# Editing a nanobody against an archaeal DUF86 protein

The target is a DUF86 domain-containing protein from Archaea.

Target sequence: MVDFFWIREKLLSSKKYWPKLEDLLIKTPENLETDIDLQLKGERIFEILGQIILDICTHIIAYSKEPPPQTYSDCMKKLGKLDIITPETAEKTASLVKMRNIIVHQYEKINYHLLFDGLCELHKDFPQFQEEILMWISSQENSEKKNSNTN

Starting nanobody, numbered sequentially rather than by an antibody scheme: QVQLQESGGGLVQAGGSLRLSCAASERIPSNYVVGWFRQAPGREREFLAQIFWSSGRTYYAESVKDRTTISRDNAKNTVYLEMNNLNADDTGIYFCAAGYPGYHMREGSADYWGQGTQVTVSS

Folding the sequences together gives this model.
């Protein structure tokens, strides 16, 4: 069954990276292309936050009636189909997952302008995913509780 | 460091309304949630409402949702709580709090707390 505590902990693990993401986005794509320290930070932040999204999605879908997804992008779209996240958020996060695979898992030289664009999109989309997942968990927990006045 | 300050408390007649403000000393981080809690004498602090700072989406405790509104003004770094149809059980100290999302706004999950403002409901 879906482990809401585990999902909340995965989301919370992003907290320490968020100020670092925002600090990086003050820079330019050209700064990222020429500064190895920014490159390492940007690549790692993109990988970590993207993986949090993927881990939560695959966890939820694993306990659903849906067939196993063929791609990580399909997994995100299935969350939208199940009304766990909005179709807009599902489409945006599916796009990020595709981009993540291209940026950080290819054998070729990393395109740091593309990575910067991906970090910008992640900055916009991660909070929406986070909010929608938390609201969904809350709705599931409330429907299970009868005496919740002590919160 | 964010500092939160509640205002708008005081004596209110039963059946009346309260309107509280929570001002932040500096910009609240964009992906934070801000919430309101209260503590009646001799009881534990209880969650009332929260608002996601960036999106403005709200969530309310079931016991108060039919008479409570939380809102924010990003430009003023301020969150508001309005509650109608007050009764004696609404007497207590009202606190605002802010934290990174990952849990429901619970006492233990908030990063910043205000000092609280007293609300007393008389008959």
């Amino acid at each position: 069954m879906v482990d809401f505590f585990w999902i909340r902990e995965k989301l919370l693990s992003s907290k320490k990276y968020w100020p670092k993401l925002e600090d990086l986005l003050i820079k330019t794509p050209e700064n990222l292309e020429t500064d190895i320290d920014l490159q390492l930070k940007g690549e790692r932040i993109f990988e970590i936050l993207g993986q949090i999204i993927l881990d939560i999605c695959t966890h939820i879908i694993a306990y659903s009636k849906e067939p196993p997804p063929q791609t990580y992008s399909d997994c995100m779209k299935k969350l939208g189909k199940l009304d766990i996240i909005t179709p807009e958020t599902a489409e945006k996060t599916a796009s990020l997952v595709k981009m993540r695979n291209i940026i950080v898992h290819q054998y070729e030289k990393i395109n740091y302008h593309l990575l910067f664009d991906g970090l910008c999109e992640l900055h916009k989309d991660f909070p929406q995913f986070q909010e929608e997942i938390l609201m969904w968990i809350s709705s599931q927990e409330n429907s299970e509780k009868k005496n919740s006045n002590t919160n | 460091q964010v500092q939160l300050q509640e205002s708008g408390g005081g004596l209110v007649q039963a059946g009346g309304s309260l309107r509280l403000s929570c001002a932040a000393s500096e910009r609240i981080p964009s992906n934070y949630v801000v919430g309101w809690f209260r503590q009646a004498p001799g009881r534990e602090r209880e969650f009332l409402a929260q608002i996601f700072w960036s999106s403005g989406r709200t969530y309310y405790a079931e016991s108060v949702k039919d008479r409570t509104t939380i809102s924010r003004d990003n430009a003023k770094n301020t969150v508001y709580l309005e509650m109608n149809n007050l009764n004696a059980d609404d007497t207590g100290i009202y606190f605002c709090a802010a934290g990174y999302p990952g849990y429901h706004m619970r006492e233990g999950s908030a990063d910043y707390w205000g000092q609280g403002t007293q609300v007393t409901v008389s008959s």

Every structure and binding effect described here comes from computation, and none has been measured.

1. We begin with D111Q, in the binder's CDR3, where the aspartate forms a salt bridge with the target's K15. The edit is predicted to weaken binding, so the starting design remains the running best. The variant has no reliable pose from which to read new contacts. Glutamine can still make hydrogen bonds, but it is neutral, and the likely cost is the lost attraction to a positively charged lysine.

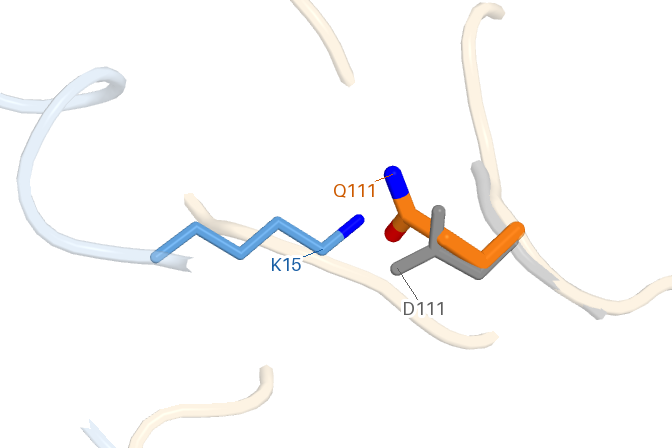
D111Q is laid onto the earlier design's pose near the target's K15, with the old side chain in gray, the new one in orange and the target in blue. The close-ups each come from a single predicted structure, whose polar contacts are dashed; only those that persist from model to model count as bonds in the text.

2. Next is F52A, in CDR2. The phenylalanine ring lies against E131 and M135 on a target helix. This variant underperforms in silico, and we set it aside. Its placement on the target is uncertain, but alanine offers only a methyl group where there was a broad ring. That probably leaves the methionine and the nonpolar stem of the glutamate uncovered.

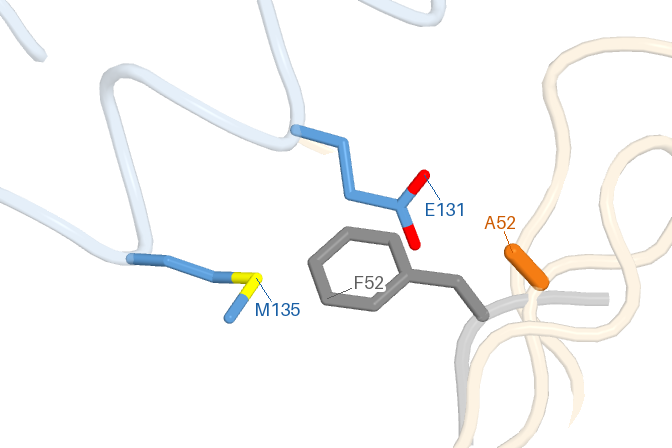
F52A is shown with the target's E131 and M135.

3. G102E puts a long, acidic side chain into CDR3, at a glycine that only brushes the target's R8 and L134. Binding is predicted to weaken sharply, and we keep the glycine. No dependable pose emerges. You might expect a glutamate to pair with the nearby arginine, but a partner charge helps only if the side chain fits. The loop may have no room here, or it may need a backbone shape that glycine adopts most easily.

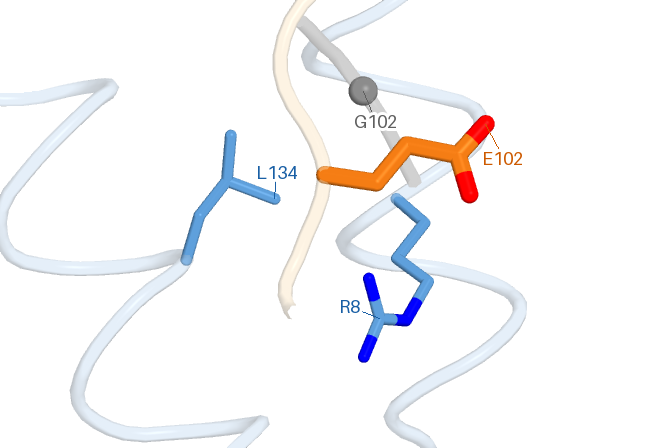
G102E is laid onto the earlier design's pose, with the target's R8 and L134.

4. G99A adds a methyl group to another CDR3 glycine, one with no consistent contact with the target. The variant outperforms in silico and becomes the running best. The alanine makes no consistent contact either, so the contacts at this position do not explain the gain. One possibility is that alanine, being less flexible, steadies the loop just ahead of the binder's Y100.

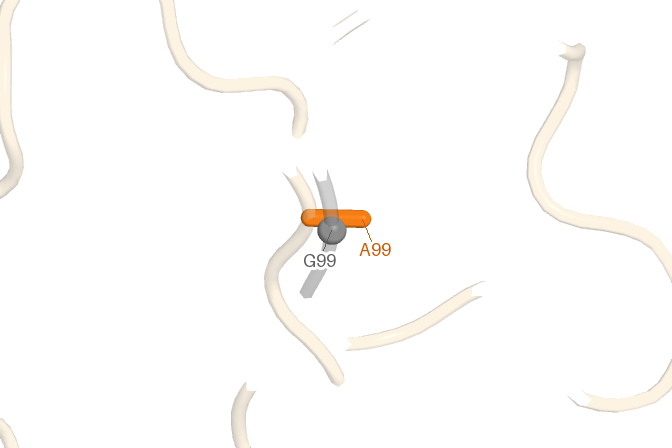
G99A is shown in close-up, with no target residue near enough to be drawn.

5. With A99 in place, we try Y100F. This CDR3 tyrosine rests against the target's S14, K15 and W18, and makes hydrogen bonds to S14 and Q130. The edit is predicted to weaken binding greatly and is not kept. The variant cannot be placed with confidence, but the chemical comparison is clean: the ring stays and only the hydroxyl goes. We can infer that the hydroxyl matters, probably because it links polar groups from two stretches of the target chain.

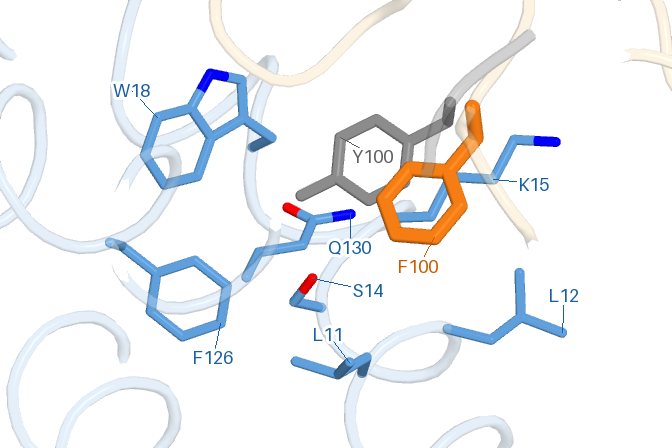
Y100F is shown among the target's L11, L12, S14, K15, W18, F126 and Q130.

6. We return to the binder's G102 with G102P. In the running best, this glycine grazes the target's R8, L12 and L134. The proline variant underperforms in silico, so glycine stays. Again there is no trustworthy pose. Proline is uncharged, which suggests that charge alone is not the difficulty at this position. It adds bulk, restricts the backbone and removes the backbone NH, and any of these could disturb a loop lying so close to the target.

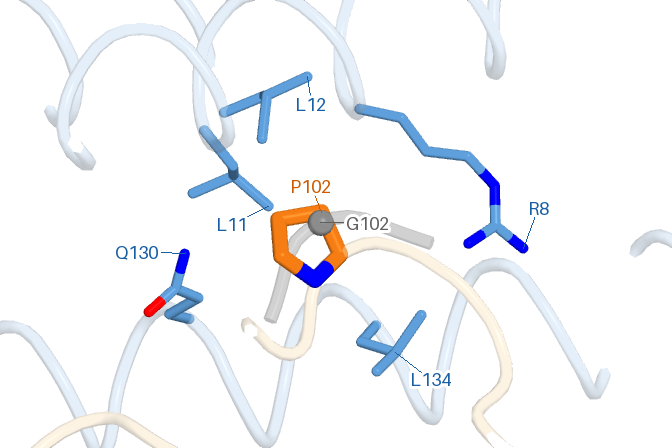
G102P is shown with the target's R8, L11, L12, Q130 and L134.

7. One step along CDR3, we have Y103R. The tyrosine leans on the target's R8 and L12 and forms a hydrogen bond with E9. Here the computation predicts much weaker binding, and the running best is unchanged. The variant finds no well-defined pose. Although arginine could in principle pair with E9, it gives up the aromatic surface that covers the leucine. It also brings a positive charge close to the target's R8 and K15, which may repel it.

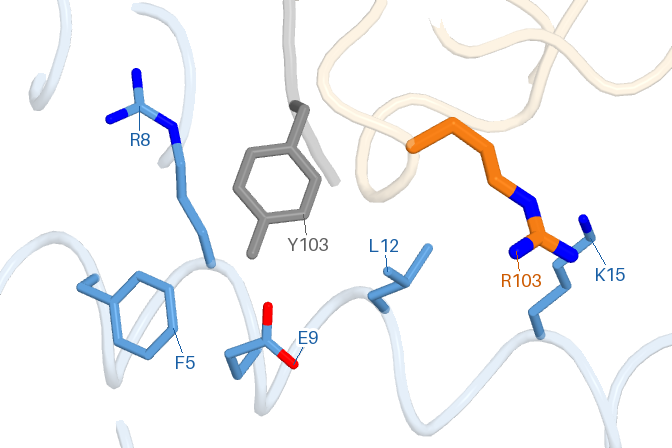
Y103R is laid onto the earlier design's pose, with the target's F5, R8, E9, L12 and K15.

8. G102D offers a shorter acid in place of the glycine that lightly touches the target's R8, L12 and L134. It is predicted to weaken binding, though less severely than glutamate did on the starting design, and we drop it. Its pose is also unresolved. A long acid, a short acid and a rigid ring have now each fared worse than glycine. The simplest reading is that this spot needs glycine's small size, its backbone freedom, or both.

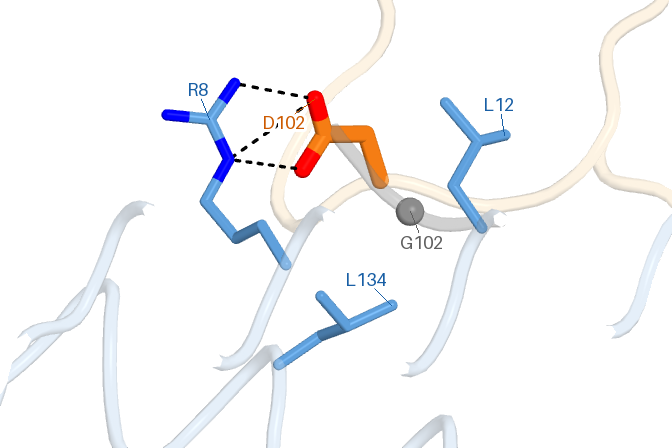
G102D is shown with the target's R8, L12 and L134.

9. Over in CDR1, S30N replaces a serine that has no lasting contact with the target. The variant outperforms in silico by a wide margin and is our new running best, carrying G99A+S30N. The asparagine makes a hydrogen bond to the target's W18, plausibly because its amide reaches farther than the serine hydroxyl. Contacts appear in the other loops too: the binder's F52 meets L134, its Y103 gains a backbone hydrogen bond with R8, and its H104 bonds to E141. A new anchor in CDR1 may be helping the whole nanobody settle against the target.

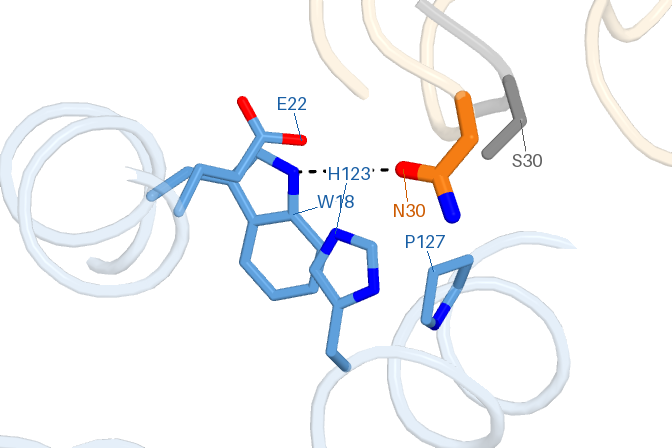
S30N is shown with the target's W18, E22, H123 and P127.

10. Now consider F52H, in CDR2, where the phenylalanine covers the target's E131, L134 and M135. Predicted binding weakens substantially, so we retain phenylalanine. There is no reliable pose to inspect. Histidine keeps an aromatic ring, but a smaller and more polar one, which is probably a poor match for leucine and methionine. Taken with the alanine variant, this points to a need for a sizeable nonpolar surface.

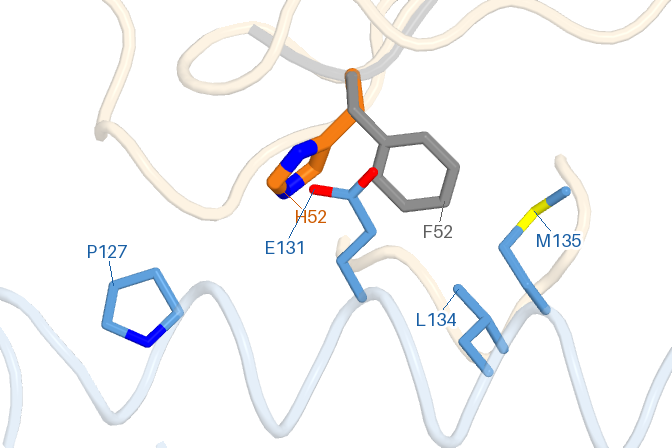
F52H is laid onto the earlier design's pose, with the target's P127, E131, L134 and M135.

11. Staying in CDR2, we make S54D, at a serine that just reaches the target's Q128. This variant underperforms badly in silico and is discarded. It yields no convincing pose, and so faint an original contact does not by itself explain the loss. A possible reason is charge: this loop sits over the target's E131, and an aspartate would bring another negative group into that neighbourhood.

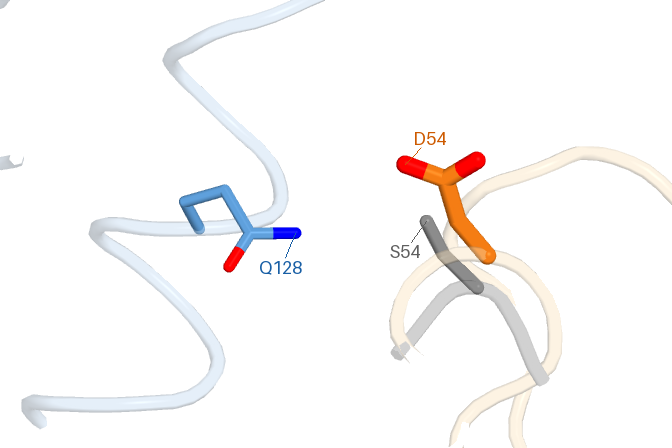
S54D is shown with the target's Q128.

12. P29T changes the CDR1 proline just before the binder's N30; the proline makes only glancing contact with the target's W18. The edit is predicted to weaken binding considerably, and proline stays. The threonine brushes E22 instead, and the binder's R57 gains a salt bridge with E132. However, the hydrogen bond from N30 to W18 disappears, as do the contact of F52 with L134 and the backbone bond of Y103 with R8. All of these arrived with S30N, so the proline's rigidity may be what holds the asparagine in position.

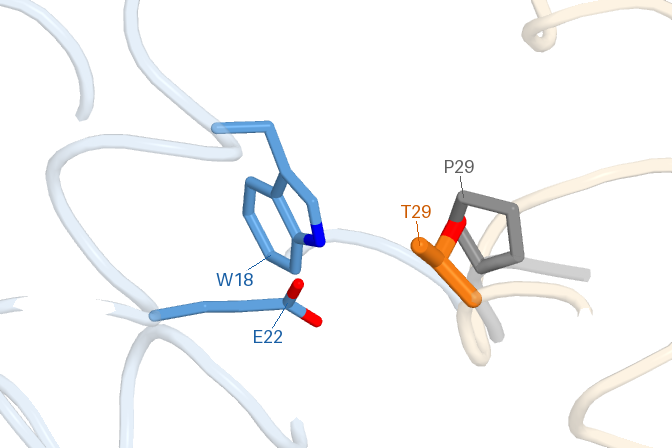
P29T is shown with the target's W18 and E22.

13. With Y100P we revisit the CDR3 tyrosine, which now lies against the target's L12, S14, K15 and W18 and bonds to S14 and Q130. In silico, the variant underperforms heavily, leaving the running best as it is. No clear pose is found. Proline removes both the aromatic ring and the hydroxyl, and it constrains the backbone as well. Since phenylalanine was also very costly, the site seems to need the complete tyrosine side chain.

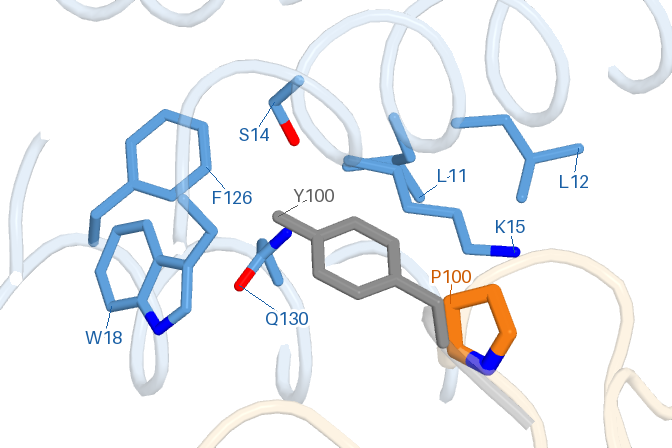
Y100P is laid onto the earlier design's pose, with the target's L11, L12, S14, K15, W18, F126 and Q130.

14. F52R puts a positive charge where the CDR2 ring contacts the target's E131, L134 and M135. The prediction is for far weaker binding, and the edit is not carried forward. The variant's position on the target is undetermined. E131 might look like an inviting partner, but the binder's R57 already pairs with it in the running best. Alanine, histidine and arginine all lack phenylalanine's broad hydrophobic face, which is likely what this patch favors.

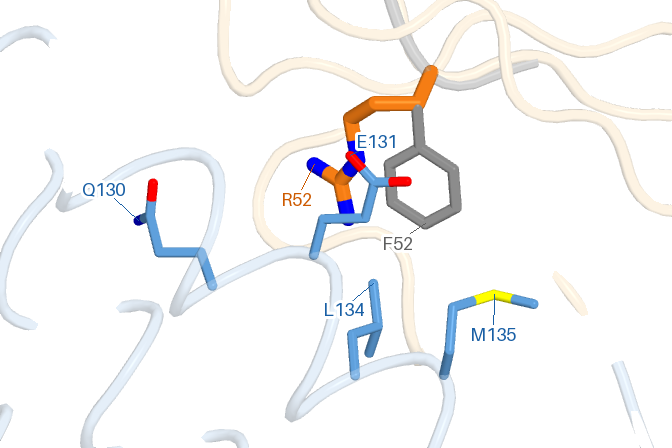
F52R is laid onto the earlier design's pose, with the target's Q130, E131, L134 and M135.

15. M105F exchanges a flexible CDR3 methionine, which has no regular contact with the target, for an aromatic ring. It is predicted to strengthen binding and joins G99A+S30N in the running best. The phenylalanine has no regular target contact either, and the changes lie elsewhere. The binder's R27 gains a salt bridge with E22, and its S54 a hydrogen bond with Q128. Meanwhile, its H104 loses the bond to E141, and its E107 loses a salt bridge with K145. The effect appears indirect, perhaps through packing within the nanobody that adjusts how the loops meet the target.

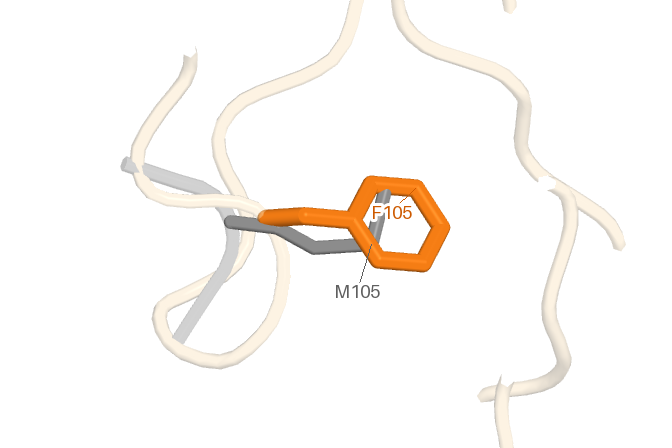
M105F is shown in close-up, with no target residue within drawing range.

16. N30W places a large ring in CDR1, where the asparagine makes hydrogen bonds to the target's W18 and to the backbone of H123. This variant underperforms in silico, and we keep the asparagine. The tryptophan merely skims E22, H123 and P127, without reproducing those bonds. Farther away, the binder's S54 gains a hydrogen bond to E131, while its R57 stops packing against that residue. The position seems to reward a well-placed polar group more than extra bulk.

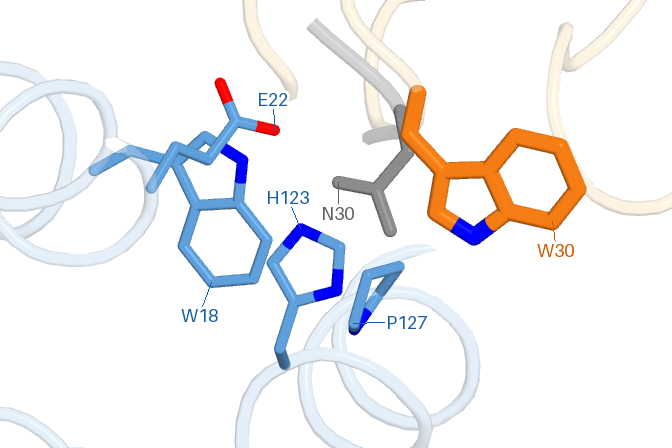
N30W is shown with the target's W18, E22, H123 and P127.

17. H104I substitutes a branched, nonpolar side chain for the CDR3 histidine that rests on the target's R8. Binding is predicted to weaken markedly, so histidine stays. The isoleucine sits against S138 instead, and the contacts around it rearrange. The binder's Y103 picks up packing with R8 and a hydrogen bond with E9, and its P101 gains a backbone bond with Q130. But P101 no longer packs against Q130, and the binder's N31 and Y100 both lose their hydrogen bonds to it. Isoleucine may shift the loop, disrupting a network around Q130 that the new contacts do not make up for.

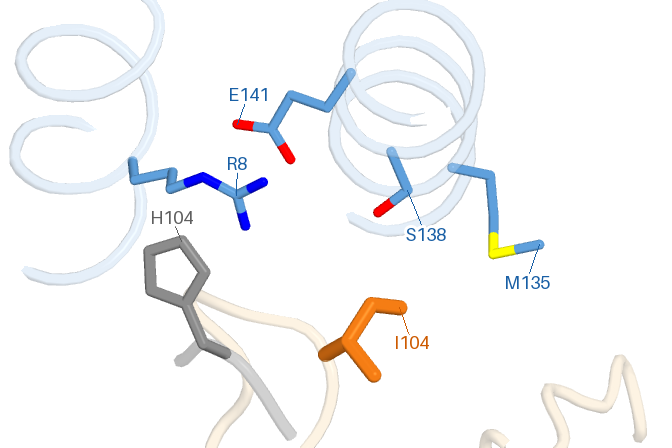
H104I is shown with the target's R8, M135, S138 and E141.

The best design overall is therefore S30N+G99A+M105F. It far outperforms the starting nanobody in silico, and its interface is predicted with confidence.

Final sequence: QVQLQESGGGLVQAGGSLRLSCAASERIPNNYVVGWFRQAPGREREFLAQIFWSSGRTYYAESVKDRTTISRDNAKNTVYLEMNNLNADDTGIYFCAAAYPGYHFREGSADYWGQGTQVTVSS

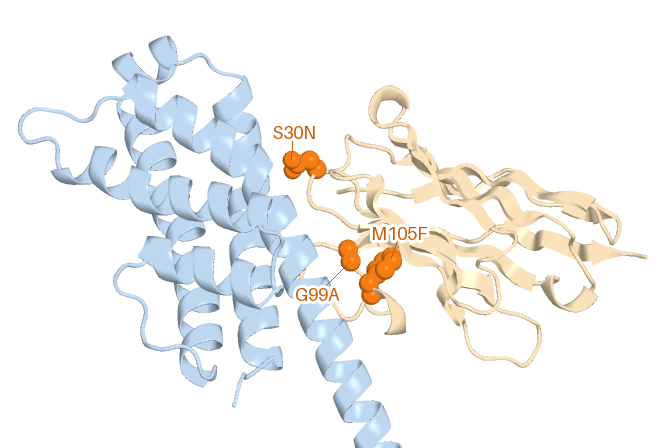
The whole final complex is shown with the target in pale blue, the binder in pale orange and the side chains that differ from the start as orange spheres.

So what does this target want from a binder? The predictions favor coverage of a helical surface running from R8 to E22 and from H123 to M135. In the binder's CDR3, they favor tyrosine at 100, with its ring against L12, K15 and W18 and its hydroxyl available to S14 and Q130. They also favor glycine at 102 and histidine at 104, both contacting R8, tyrosine at 103 over L12, and a negative charge at 111 facing K15.

In CDR1, the predictions favor proline at 29 followed by asparagine at 30, whose compact amide suits W18 and the H123 backbone. The binder's N31 and R27 add contacts with Q130 and E22, though neither is tested by an edit. In CDR2, they favor a hydrophobic ring at 52 over E131 and M135, and a neutral serine at 54 beside Q128. The binder's S55 and R57, also untested, supply polar partners for E131. Behind the contact surface, alanine at 99 and phenylalanine at 105 are preferred, possibly for shaping the loop.

The predictions argue against shrinking the ring at 52 or making it polar, removing the hydroxyl at 100, adding a side chain at 102, or putting tryptophan at 30, threonine at 29 or isoleucine at 104. They also disfavor neutralizing 111 and introducing charge at 52, 54, 102 or 103, even where an opposite charge on the target lies nearby.